# A minibinder on the helix and strand of an SDR oxidoreductase

The target is a bacterial NAD(P)-dependent oxidoreductase of the SDR family, possibly one domain of it. The binder covers a helix, the neighbouring strand and a loop near the N-terminus. Every structure here is a model, and each effect on binding is calculated rather than measured.

Target: MILFGKKDQPSRNAYAVVTGAGSGIGRSFAVELAKRGGSVVCADINLEAAEETVTLLEQQGAKAFAMRCDVGDAEQVNHLAETAEILFGHPVTLVINNA

Starting binder, 94 residues: SKLDYLTIDVDEDVTGVTMYVNTLEQAFDLLDYFVEAMKADLVNYKGWTSEESILVKIDMDFDEDENILEVTITFTDLVTGVEKEVDIEIPIEN

The binder's first helix lies against the target's helix and loop, while its first strand pairs with the target's strand. Each mutant is built on, and compared with, the best design so far, called the reference. Residues belong to the binder unless marked as the target's.

## E36→K, E51→H and F62→K

Helix residue E36 grazes target D8, loop residue E51 has no steady partner, and F62 sits against target I25 and F29 from the first strand. The predicted effect is negative, and no reliable pose emerges. Lysine probably suits that nonpolar patch poorly.

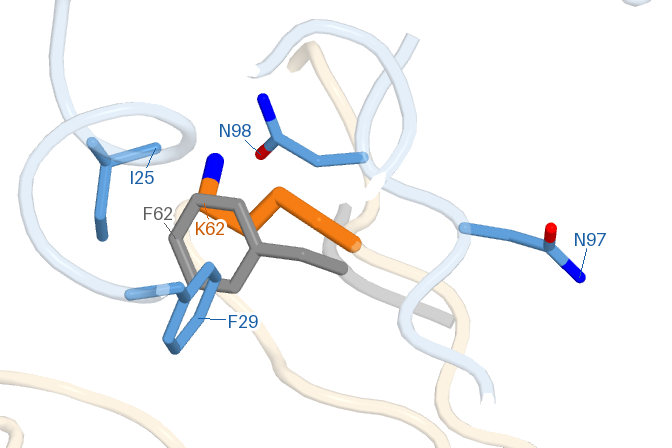
F62→K beside target I25, F29, N97 and N98, with the old side chain gray, the new one orange and target residues blue. Each close-up shows one of several predicted models, with close polar atoms joined by dashes; a bond that most other predictions lack is treated as absent in the text.

## D32→T and I58→M

From the helix, D32 touches target Q9 and P10, hydrogen-bonds to target S11 and forms a salt bridge with target R36. Strand residue I58 meets target P10 and L94. This mutant is expected to be a weaker binder, of uncertain placement. Threonine cannot form the salt bridge, though either mutation could be responsible.

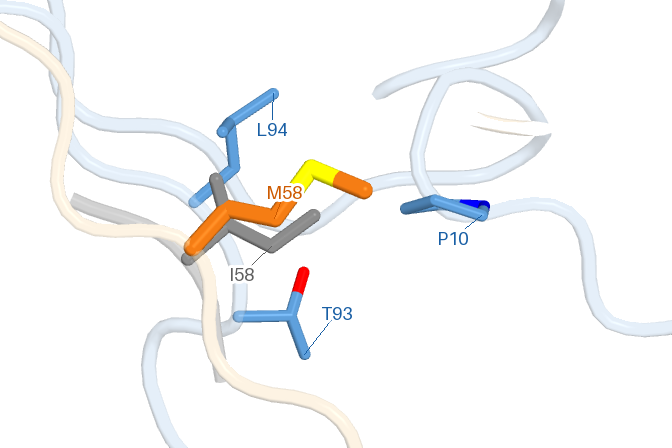
I58→M, overlaid on the reference pose, near target P10, T93 and L94.

## E51→Q and K57→E

E51 has no lasting contact, and strand residue K57 only brushes target T93. The pair is predicted to be harmless but brings no gain. Neither new residue engages the target, which probably explains why the charge changes are tolerated.

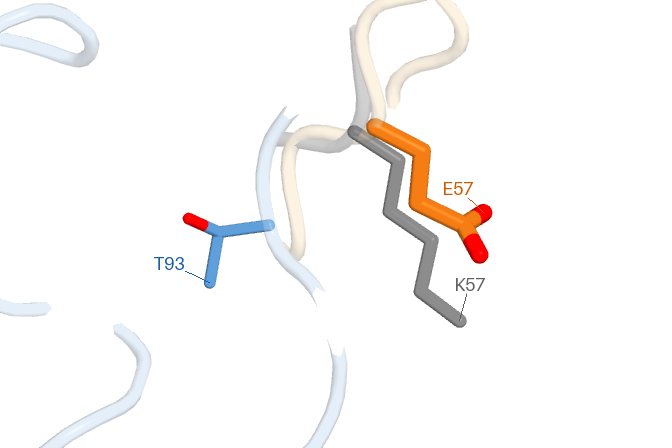
K57→E beside target T93.

## I58→G and F62→Y

I58 rests on target P10 and L94, and F62 on target I25 and F29. The mutations are predicted to destabilize the complex. Tyrosine keeps the phenylalanine's contacts, whereas glycine retains backbone pairing but has no side chain to pack. That lost nonpolar cover is the likelier cause.

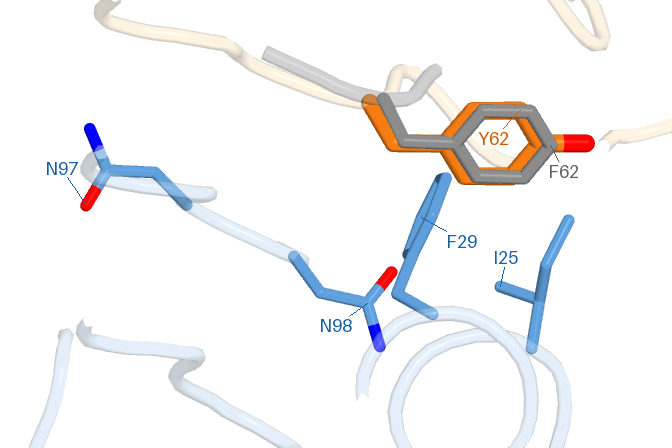
F62→Y with target I25, F29, N97 and N98.

## E52→Y and M60→T

Loop residue E52 scarcely reaches target K6. M60 lies across target L94 and I96, its backbone bonded to target V95 and N97. The predicted effect is strongly negative, leaving no dependable pose. A short, polar threonine may be unable to fill methionine's place.

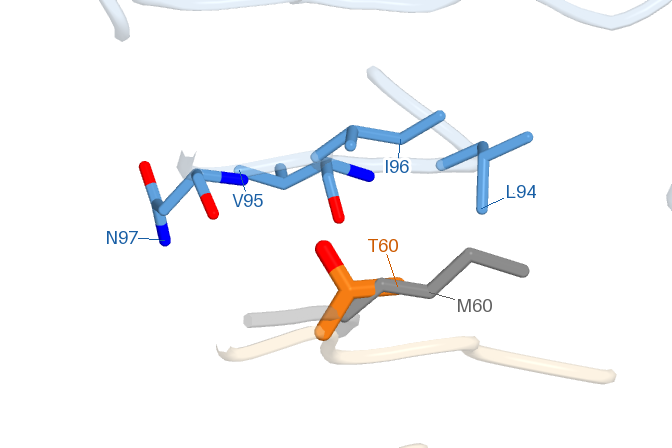
M60→T, overlaid on the reference pose, with target L94, V95, I96 and N97.

## L31→F and E51→D

Helix residue L31 touches target P10, while E51 is free. A weaker binder is expected. Neither replacement holds a contact, and M60 loses its backbone bond to target V95, although D29 gains a salt bridge with target R12. The bulkier ring may disturb how the binder sits.

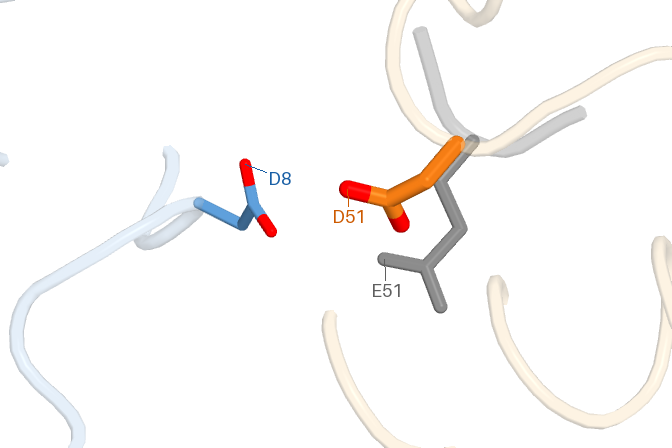
E51→D near target D8, with the old binder overlaid on the new pose.

## E25→I and M60→L

Helix residue E25 lies against the like-charged target E32 and shares a backbone hydrogen bond with target R36. M60 covers target L94 and I96. The combination is predicted to be very harmful, and the binder cannot be placed reliably. Leucine is nonpolar too, so methionine's unbranched shape may matter.

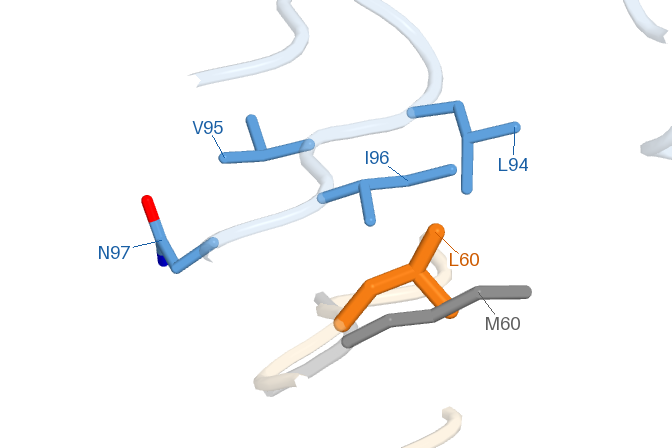
M60→L, overlaid on the reference pose, with target L94, V95, I96 and N97.

## V35→A and D59→N

V35 meets target P10 from the helix, and strand residue D59 skims target V95. These mutations are predicted to be helpful, and the mutant becomes the reference. Alanine still reaches the proline, though L31 eases away from it. N59 and the M60 backbone gain hydrogen bonds to target N97, plausibly securing the strand.

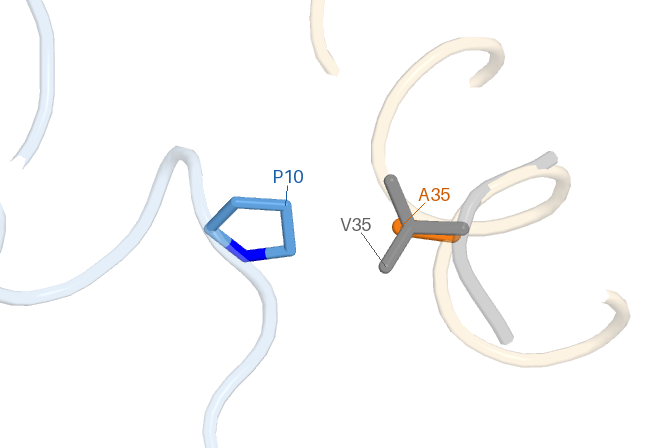
V35→A beside target P10.

## D32→E and M60→L

D32 links target S11 and R36, while M60 lies on target L94 and I96. A much weaker binder is expected, with no trustworthy pose. Both mutations preserve chemical character, which suggests that exact length or shape matters at one or both positions.

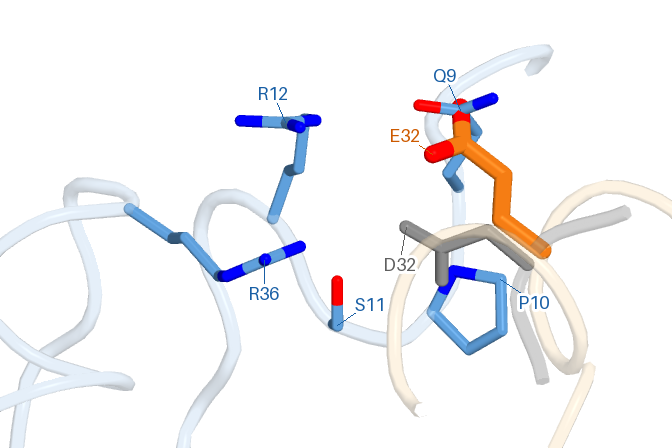
D32→E, overlaid on the reference pose, with target Q9, P10, S11, R12 and R36.

## E25→M and E36→L

E25 adjoins target E32 and R36, and E36 grazes target D8 and Q9. The predicted effect is negative. M25 still touches target E32 but lacks the bond to target R36, while L36 reaches target K7. Losing that bond may outweigh any relief from charge repulsion.

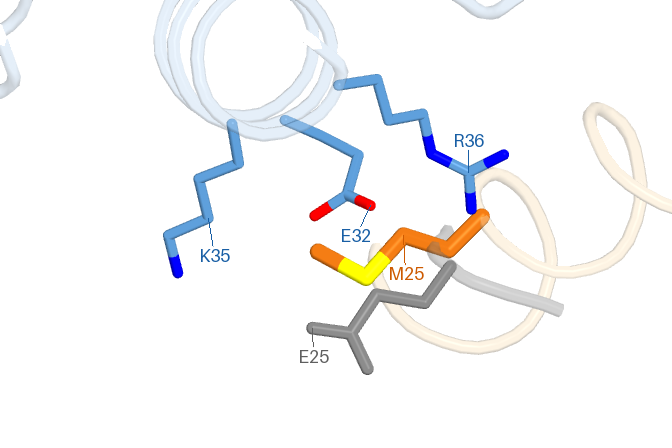
E25→M with target E32, K35 and R36.

## L31→R and E52→A

L31 now only brushes target P10, and E52 has no steady partner. The pair is predicted to destabilize the complex severely, and the pose becomes uncertain. Such faint contacts do not explain this; L31 may instead support the binder's own fold.

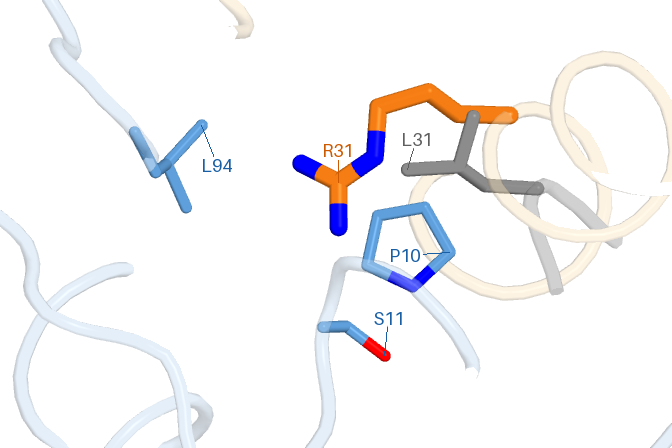
L31→R near target P10, S11 and L94.

## A35→V and E36→Y

A35 rests on target P10, with E36 at the fringe of target D8 and Q9. The predicted effect is neutral, so the reference stands. Valine also meets the proline, and tyrosine finds no partner. This hints that the earlier gain owed more to N59 than to A35.

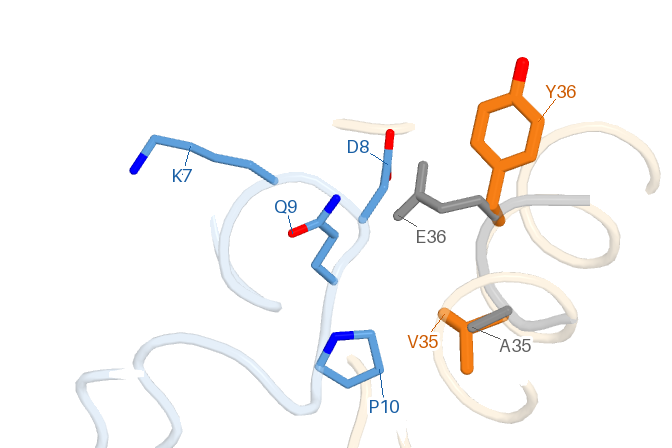
A35→V and E36→Y beside target K7, D8, Q9 and P10.

## F28→V and K57→N

Helix residue F28 nestles among target S11, F29, E32, L33, R36 and I96, whereas K57 skims target V92 and T93. This mutant is expected to be a far weaker binder and has no convincing pose. Valine probably leaves much of the ring's pocket empty.

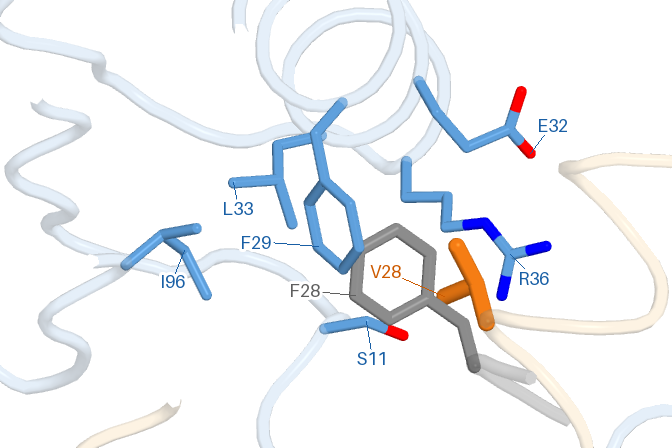
F28→V amid target S11, F29, E32, L33, R36 and I96.

## K39→L and I58→F

Helix residue K39 just reaches target K7 and D8, and I58 lies on target P10 and L94. The mutations are predicted to stabilize the complex and are carried forward. L39 settles against target K7, and F58 keeps the isoleucine's partners, perhaps covering them more fully. I54 gains a backbone bond to target K7 and K57 meets target T93, while F28 leaves target I96.

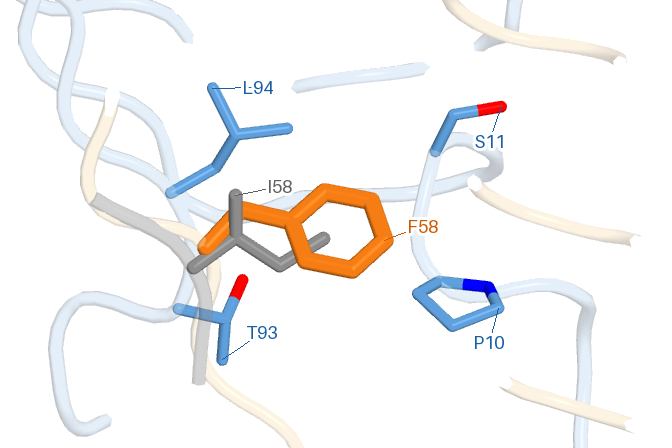
I58→F with target P10, S11, T93 and L94.

## G16→E, L39→K and F58→I

Loop residue G16 makes no steady contact, L39 touches target K7, and F58 covers target P10 and L94. The set is predicted to be harmful. K39 forms a salt bridge with target D8, but the recent I54 and K57 contacts vanish and M60 leaves target L94. This supports L39 and F58 as a pair, although E16, which contacts nothing, could contribute to the loss.

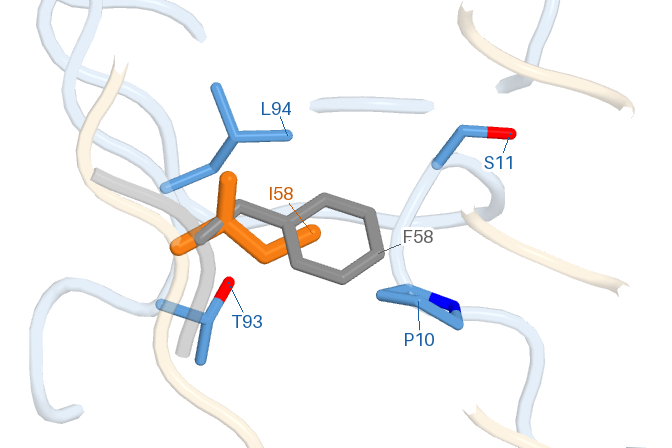
F58→I with target P10, S11, T93 and L94.

## D32→V, F58→M and F62→G

D32 binds target S11 and R36, F58 meets target P10 and L94, and F62 meets target I25 and F29. The predicted effect is sharply negative, with no credible pose. Stripping a polar anchor and both rings at once probably removes too much.

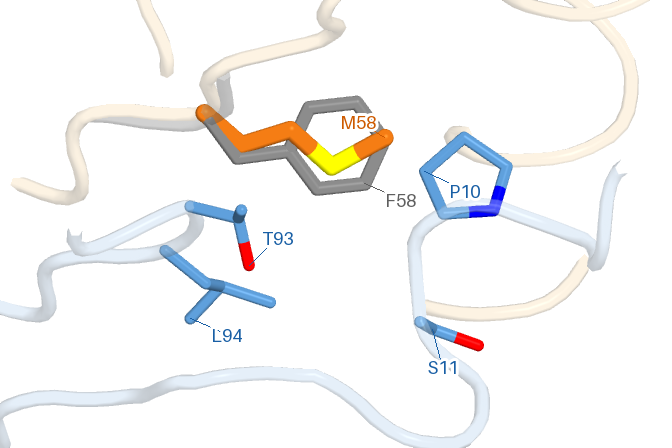
F58→M, overlaid on the reference pose, with target P10, S11, T93 and L94.

## E36→Q, E51→R and V82→D

E36 grazes target Q9, E51 grazes target K7, and V82, on the third strand, has no target partner. A stronger binder is expected, and this mutant takes over as the reference. Q36 lies against target K7, R51 forms a salt bridge with target D8, and D82 stays free. Removing acids near that aspartate may help.

The pose also shifts. The F58 backbone now pairs with target V95 and N97 rather than T93 and V95. F28 regains target I96 and D29 bridges to target R12, while L39 lets go of target K7. No single mutation can take the credit.

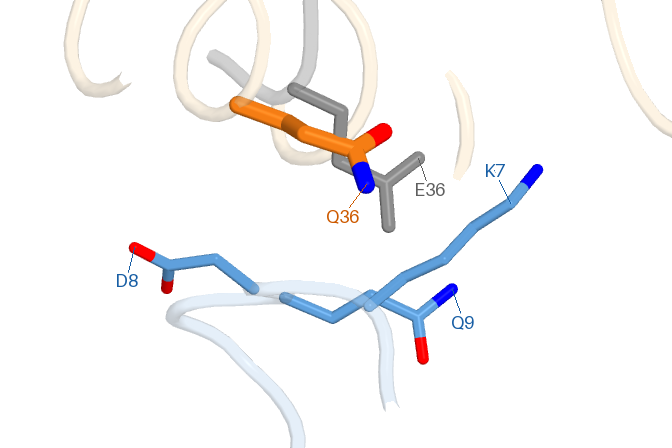
E36→Q beside target K7, D8 and Q9.

## L30→A, K57→T and F62→L

Helix residue L30 has no target partner, K57 touches target V95, and F62 now meets only target I25. Predicted binding is essentially unchanged, and the reference stays. T57 and L62 keep those contacts, so a smaller nonpolar residue seems sufficient at 62 in this pose. The R51 salt bridge disappears, perhaps offset by new packing, including A40 against target F4.

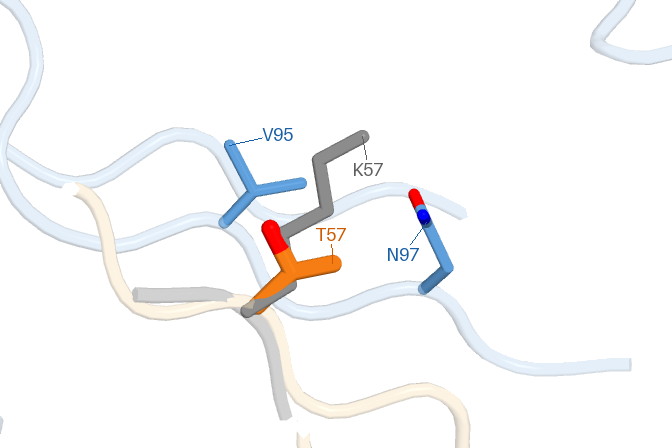
K57→T with target V95 and N97.

## D32→T and F58→L

D32 still ties target S11 to R36, and F58 now spans target L94 and I96. The pair is predicted to be highly harmful. T32 merely touches target S11, without the hydrogen bonds or salt bridge, and L58 no longer reaches target L94. E25 and D29 also lose their bonds to target R36 and R12, respectively. Both the polar network and the strand packing appear to suffer.

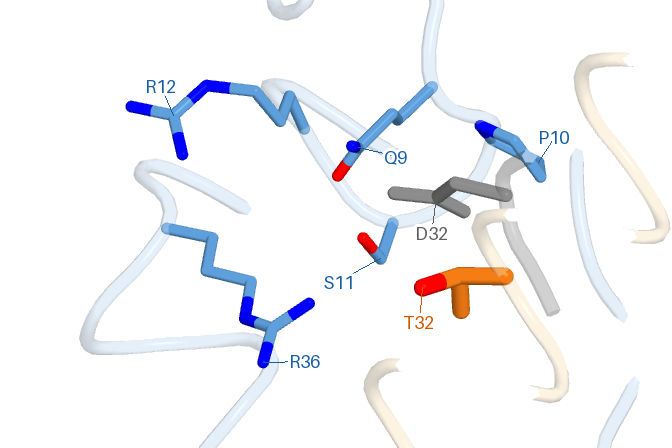
D32→T with target Q9, P10, S11, R12 and R36.

## What the target asks of a binder

The best design carries V35→A, E36→Q, K39→L, E51→R, I58→F, D59→N and V82→D. It is predicted to be a much stronger binder than the start, with a confidently modelled interface.

Final binder: SKLDYLTIDVDEDVTGVTMYVNTLEQAFDLLDYFAQAMLADLVNYKGWTSRESILVKFNMDFDEDENILEVTITFTDLVTGDEKEVDIEIPIEN

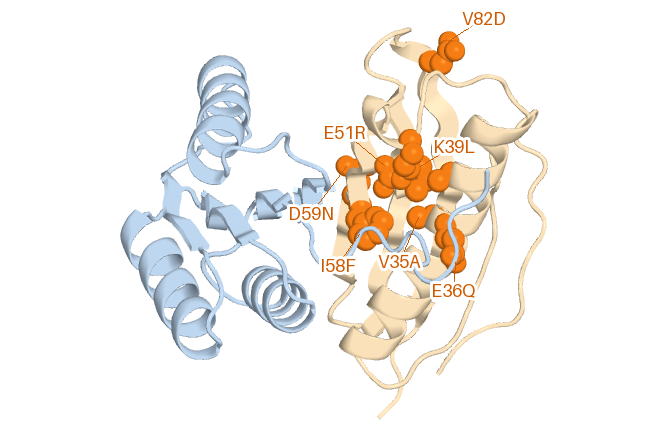
The whole final complex, with the target pale blue, the binder pale orange and side chains that differ from the start as orange spheres.

Because mutations always come in groups, the lessons for single positions are inferences. On the helix, the predictions favor a large aromatic residue at 28, against target F29 and I96, and aspartate at 32, serving target S11 and R36. E25 and D29 add polar links to the target's arginines, and alanine or valine suits position 35 over target P10.

On the strand, they favor backbone pairing along target V95 to A99, with phenylalanine at 58 and methionine at 60 covering nonpolar side chains. Asparagine at 59 bonds to target N97, and phenylalanine or leucine at 62 meets target I25. Near target K7 and D8, the favored combination is Q36, L39 and R51, although the R51 salt bridge appears dispensable.

The predictions argue against shrinking F28, removing the side chain at 58 or 62, and putting a charge at 62. Every mutant that replaces E25, L31, D32 or M60 is also predicted to bind more weakly, even when the replacement is chemically similar.